The target was SecB, a protein-export chaperone from Gammaproteobacteria. The site lay along an exposed edge of its β-sheet and the neighbouring helices, where a 67-residue minibinder paired its first strand with the sheet and laid its first helix across the sheet's face. All structures and binding outcomes here were computed from modelled complexes, not measured.

Target sequence: MTEQAQRVFQIQRIYVKDLSFESPGAPEVFSGKWSPTANMQLNNSARRIGEGNDYEVEVAVTLTAEQEGKTIYLVEIKQAGIFTISGAGEQELEQLLGAYCPSILFPYLREVVASTINHGSFPAFQLQPINFDALFQQAKAKRAEQVEQADQTAH

Starting binder: MTRAERRREEREAERERLREENPYGYYFDFLFAFALDERGLPVLLFKGPATPEAEAEAERAIREYLQ

Each variant was made from the reference, meaning the best design up to that point, and compared with it. Mutated positions always belong to the binder.

## Variant 1: position 24

The first mutation was Y to L at position 24, a loop residue resting on the target's R48 and Y55. Predicted binding was judged about equivalent to the reference, which stayed. Leucine kept only the Y55 contact, suggesting that an aromatic ring was not essential here.

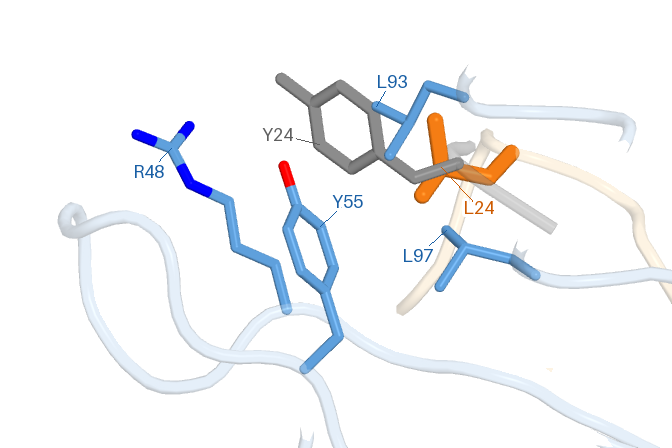
Y to L at position 24 near target R48, Y55, L93 and L97, with the old side chain gray, the new one orange and target residues blue. In every panel, a dashed line is a polar contact in that particular model; the text counts only contacts that most of the models share.

## Variant 2: position 26

Y to S at position 26 replaced a loop residue that touched target E94 and F136 and hydrogen-bonded to N44 through its backbone. With serine in place, the binder outperformed the reference in the prediction and replaced it. Serine bonded to the backbone of target N44, and binder F28 gained contact with target P102. A smaller residue may have let the adjoining strand settle better.

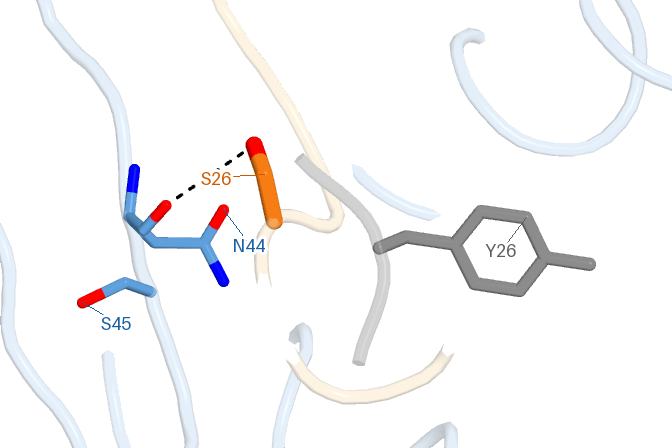
Y to S at position 26, with target N44 and S45.

## Variant 3: position 7

R to H at position 7 changed a first-helix residue that grazed target S20, L74 and E76. Predicted affinity weakened. Histidine packed against E76, but being shorter and mostly neutral, it probably suited this acidic patch less well.

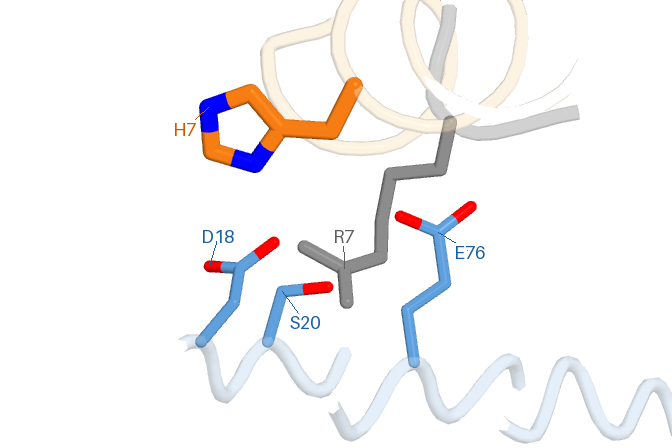
R to H at position 7, with target D18, S20 and E76.

## Variant 4: positions 32, 34 and 41

This combined F to W at position 32, F to V at 34 and L to Y at 41. The old residues touched target M40 and L42, M40 and F125, and Q126, respectively. On this prediction, binding would be far weaker. No reliable pose emerged. Reshaping two hydrophobic strand residues may have spoiled the fit, but no mutation could be singled out.

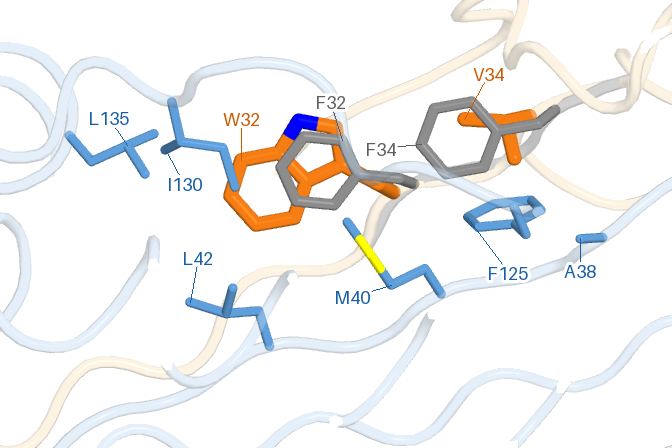
F to W at position 32 and F to V at 34, with target residues including M40, L42 and F125.

## Variant 5: positions 7, 11 and 32

Next came R to A at position 7, R to Y at 11 and F to L at 32. Both arginines brushed target E76, while F32 lay against target M40 and L42. Modelled binding dropped sharply. Binder A7 touched target L74 and binder Y11 reached target Q41, N43 and A60, but binder L32 lost the L42 contact. Lost positive charge, poorer hydrophobic filling or both could have been responsible.

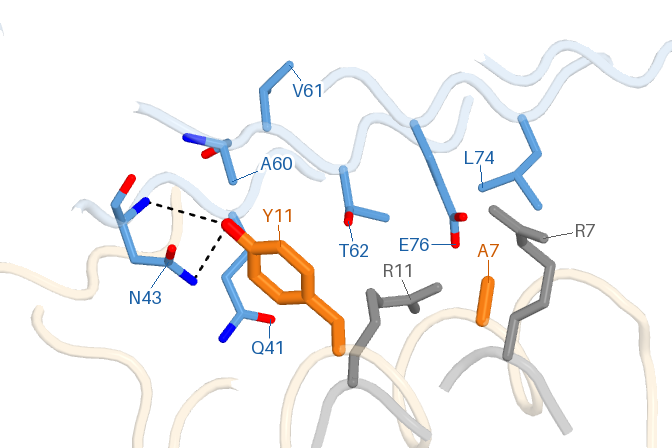
R to Y at position 11 and R to A at 7, with target residues including Q41, N43, A60 and E76.

## Variant 6: position 62

I to W at position 62 enlarged a second-helix residue touching target T37. Predicted binding was judged far worse. Tryptophan still touched T37, so the contacts offered no explanation, though its bulk may have strained the binder's own packing.

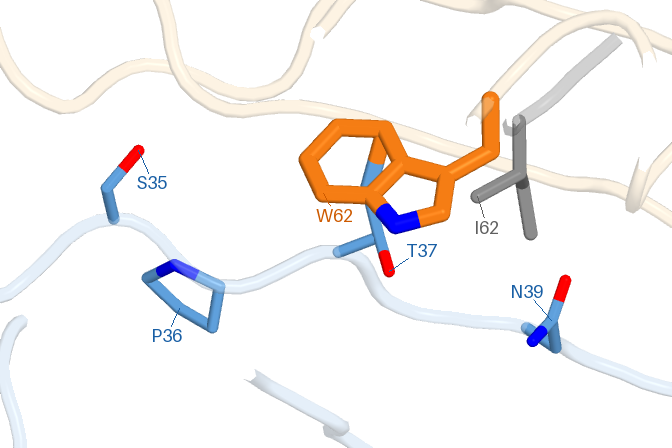
I to W at position 62, with target S35, P36, T37 and N39.

## Variant 7: positions 4, 28 and 30

The mutations were A to Q at position 4, F to W at 28 and F to Y at 30. A4 had no stable contact, F28 sat among target L42, N43, N44, P102, F132 and L135, and F30 touched target L135 and Q138. With all three in place, the binder was predicted to beat the reference and became the new one.

Binder Q4 reached target E22. W28 added contact with target F136 and a hydrogen bond to the target's G98 backbone, while Y30 bonded to target Q138. Both rings apparently added polar bonds while preserving hydrophobic packing, although credit belonged to the set.

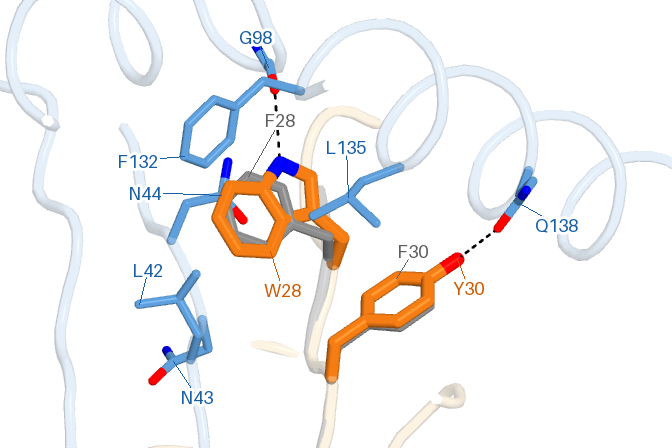
F to W at position 28 and F to Y at 30, with target residues including G98, F132, L135 and Q138.

## Variant 8: positions 8, 15 and 49

This variant carried R to W at position 8, R to K at 15 and P to D at 49. R8 had no steady partner, R15 hydrogen-bonded to target Q41, N43 and T62, and P49 grazed target K142. Predicted affinity fell steeply. Binder K15 only skimmed Q41 and N43, and the other two hardly engaged the target. Losing arginine's branched hydrogen bonding was one plausible cause.

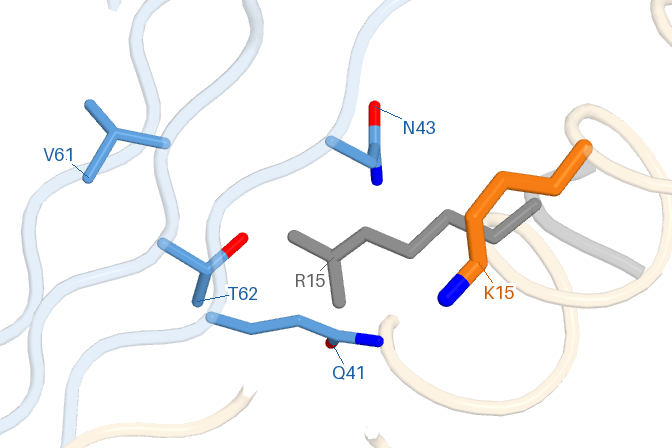
R to K at position 15, with target Q41, N43, V61 and T62.

## Variant 9: position 42

P to H at position 42 replaced a second-strand residue lying against target F125. The prediction made binding much weaker, with no dependable pose. Proline may have supplied both a compact nonpolar surface and a needed backbone shape.

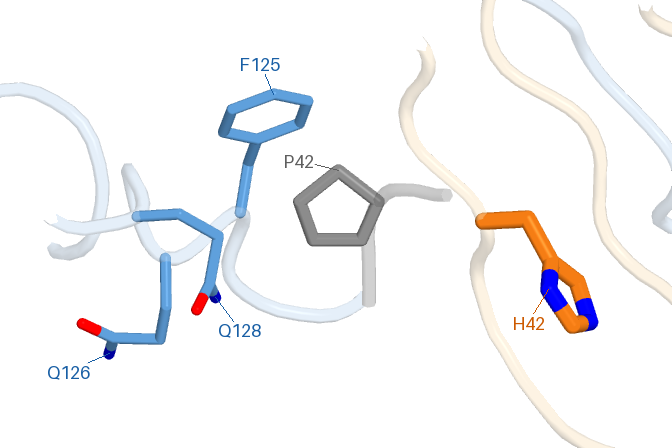
P to H at position 42, laid onto the earlier pose, with target F125, Q126 and Q128.

## Variant 10: position 28

W to L at position 28 shrank the residue in the target pocket lined by L42, P102, F132, L135 and F136. Modelled binding dropped. Leucine kept the backbone pairing with target N44 but lost L42, N43, P102, F136 and the G98 bond, so it probably underfilled the pocket.

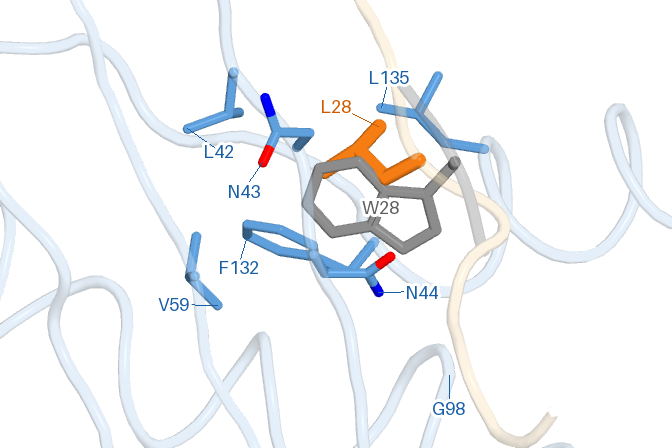
W to L at position 28, with target residues including L42, G98, F132 and L135.

## Variant 11: position 14

E to P at position 14 changed a helix residue that only brushed target K78. Predicted binding was judged much the same, and the reference stayed. Proline made no lasting contact. It often disrupts helices, but this peripheral spot seemed to tolerate it.

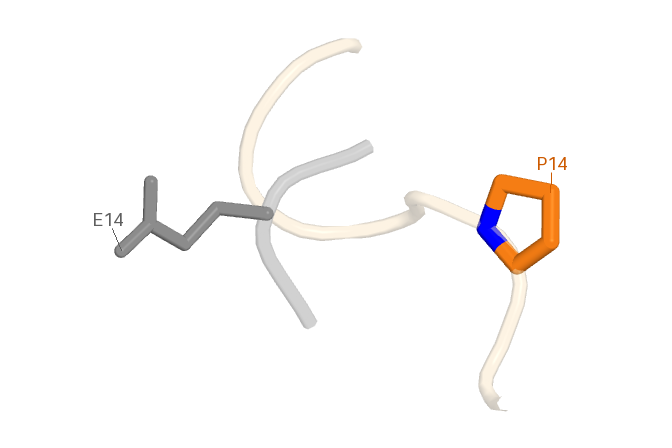
E to P at position 14, with no target residue close enough to draw.

## Variant 12: positions 31, 35 and 37

L to M at position 31, A to W at 35 and D to F at 37 altered strand residues lightly touching target M40, P36 and T37, and W34, respectively. With these in place, the binder fell far short of the reference in the prediction. No pose was trustworthy. Added bulk may have disturbed the fold or strand pairing.

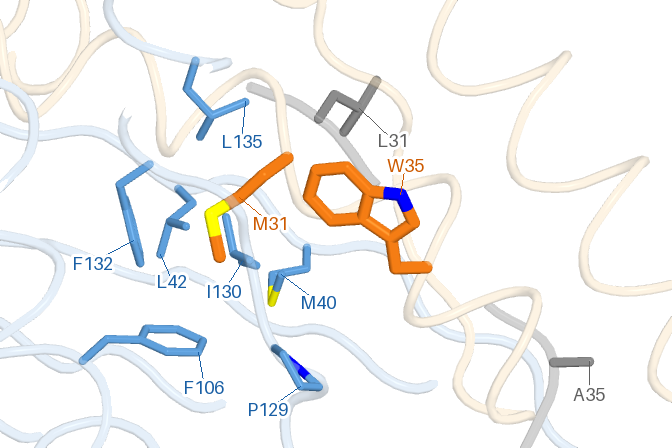
L to M at position 31 and A to W at 35, laid onto the earlier pose, with target residues including M40, L42 and I130.

## Variant 13: positions 18, 24 and 27

The mutations were L to A at position 18, Y to F at 24 and Y to S at 27. L18 touched target S45, Y24 covered a target patch including Y55, L93 and L97, and Y27 touched target N43. Predicted affinity was left about as it was, so none was kept. Binder F24 retained its patch, while A18 and S27 gave up their packing, which apparently mattered little.

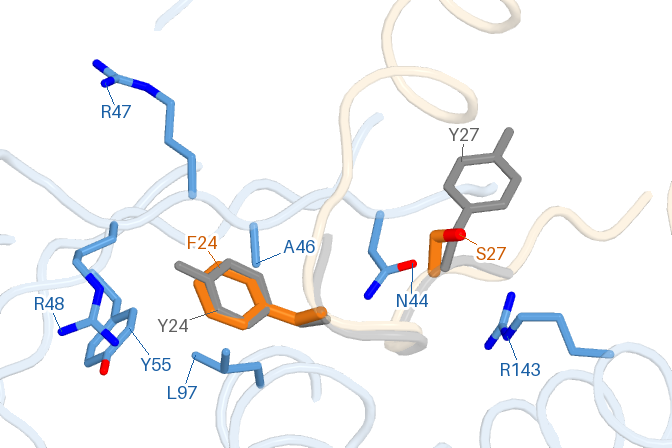
Y to F at position 24 and Y to S at 27, with target residues including N44, Y55, L97 and R143.

## Variant 14: positions 26, 33 and 62

This combined S to H at position 26, A to W at 33 and I to A at 62. S26 touched target N44 and L97, A33 grazed target A38 and N39, and I62 touched target T37. On this prediction, binding would be far weaker. Binder H26 reached target A46, G98 and F136, W33 met target N39, and A62 nearly lost T37. The loop's backbone bonds to target R143 vanished, consistent with crowding at 26, though the cause was not isolated.

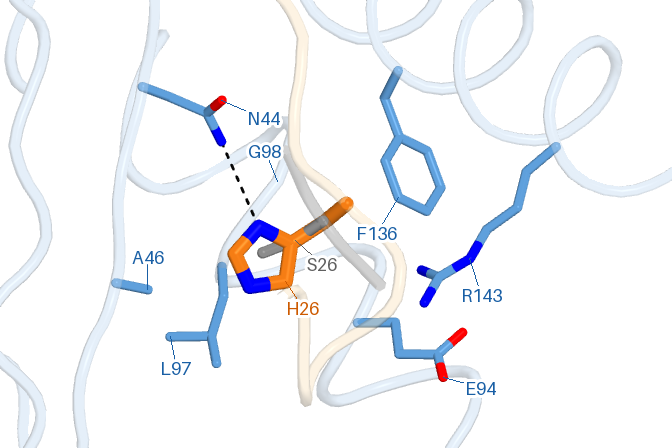
S to H at position 26, with target residues including A46, G98, F136 and R143.

## Variant 15: position 16

E to R at position 16 reversed the charge of a helix residue with no stable target contact. Modelled binding rose, making this the reference. Arginine made no steady contact either, although binder L41 and P42 regained target Q126. The effect was presumably indirect, perhaps through long-range attraction to the acidic target.

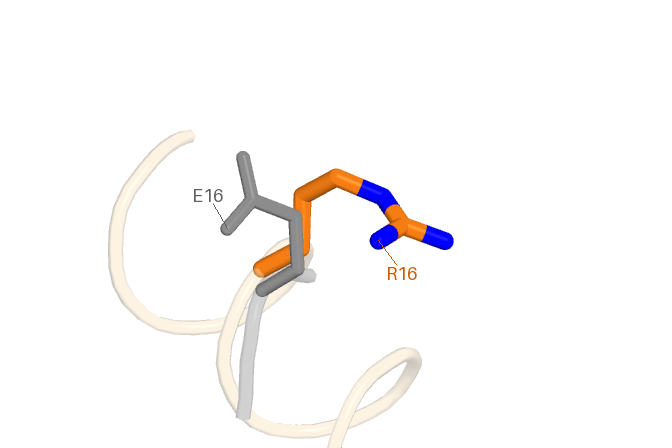
E to R at position 16, with no target residue close enough to draw.

## Variant 16: positions 7, 14 and 36

Next were R to A at position 7, E to S at 14 and L to A at 36. R7 formed salt bridges with target D18 and E76, E14 formed one with target K78, and L36 packed against target P36, A38 and F125. Predicted binding was judged far worse, with no credible pose. Since position 14 had tolerated proline, the two alanines were likelier causes.

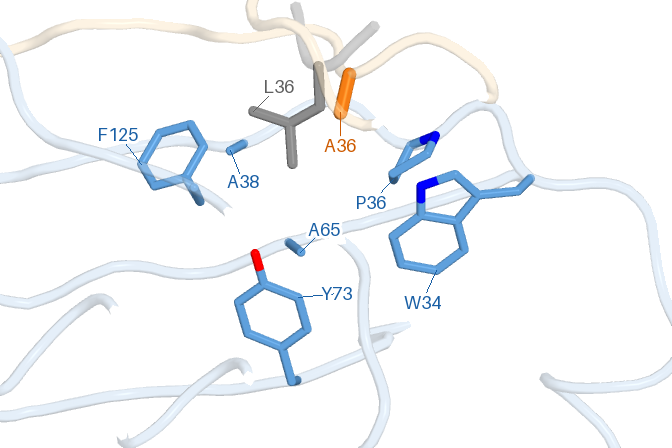
L to A at position 36, with target residues including P36, A38 and F125.

## Variant 17: position 38

E to D at position 38 shortened a loop residue that skimmed target W34. With aspartate in place, the binder badly underperformed the reference in the prediction. The light W34 contact remained, while binder L41 and P42 lost target Q126. These small changes did not account for so large an effect.

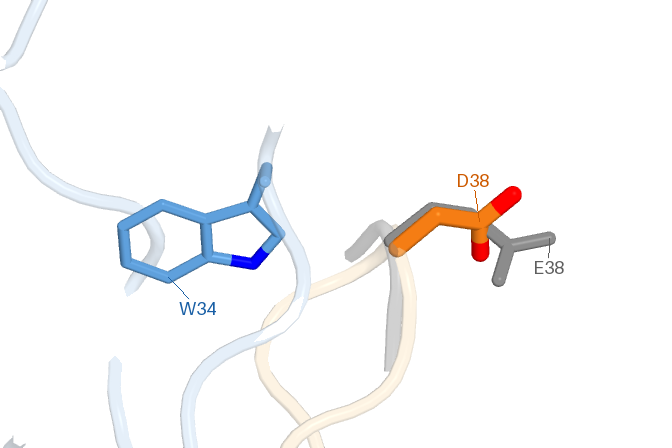
E to D at position 38, with target W34.

## Variant 18: position 32

F to R at position 32 replaced a ring nestled against target M40, L42 and I130. Predicted affinity weakened greatly. Arginine kept M40 and bonded to the target's P129 backbone but lost L42 and I130. A charged group was probably a poor exchange in this hydrophobic spot.

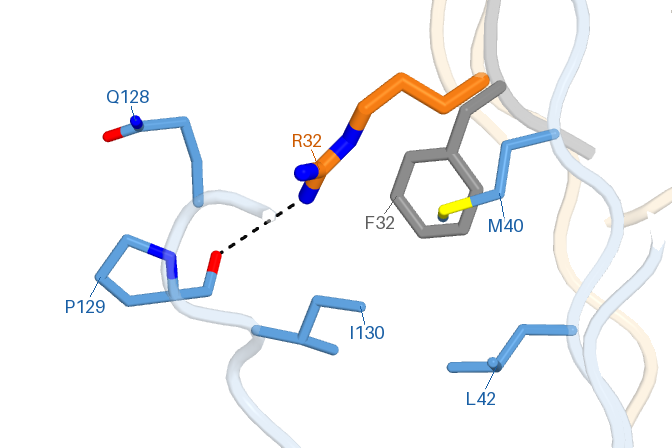
F to R at position 32, with target residues including M40, L42, P129 and I130.

## Variant 19: positions 27, 30 and 39

The mutations were Y to D at position 27, Y to W at 30 and R to S at 39. Y27 contacted target N43, N44 and R143, Y30 hydrogen-bonded to target L135 and Q138, and R39 grazed target P123 and A124. On this prediction, binding would be much weaker. Binder W30 kept its packing but lost both those bonds, while D27 and S39 hardly touched the target. The missing bonds or a more negative binder may have contributed.

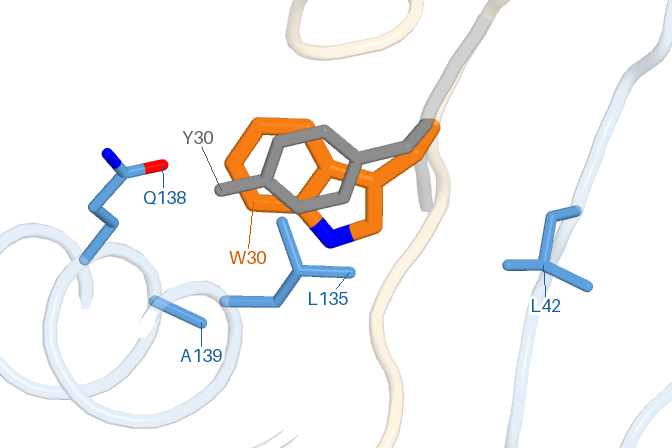
Y to W at position 30, with target L42, L135, Q138 and A139.

## The resulting design

The best design overall was variant 15, predicted to bind far better than the start. It carried A to Q at position 4, E to R at 16, Y to S at 26, F to W at 28 and F to Y at 30.

Final binder: MTRQERRREEREAERRRLREENPYGSYWDYLFAFALDERGLPVLLFKGPATPEAEAEAERAIREYLQ

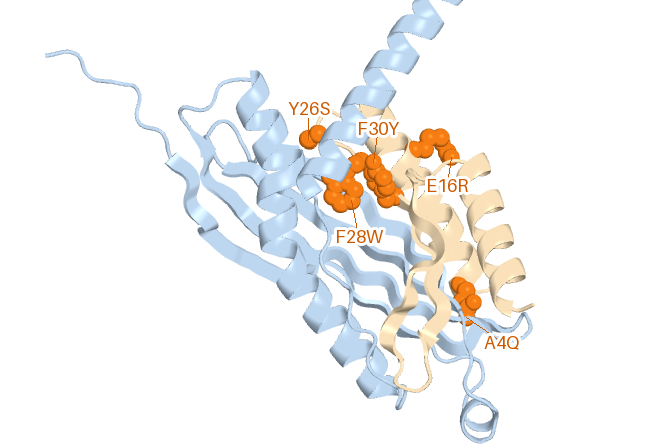
The final complex, with the target pale blue, the binder pale orange and side chains that differ from the start as orange spheres.

The predictions favored a strand paired with target P36 through N44, presenting hydrophobic side chains at alternating binder positions. Position 28 suited a large aromatic, with tryptophan beating leucine. The best design had tyrosine at 30, bonding to target Q138, and F32, F34 and L36 covering the target surface from L42 to F125. Around that strand, the predictions favored a small residue at binder position 26, proline at 42, isoleucine at 62, and arginine at 7, 16 and probably 15. Positions 14, 18, 24 and 27 allowed some substitutions.

The changes to avoid, by these predictions, were charge at 32, a smaller side chain at 28, extra bulk at 62 and shortening E38. Variants that resized several strand residues together or stripped arginines from the helix's contact face also fared poorly.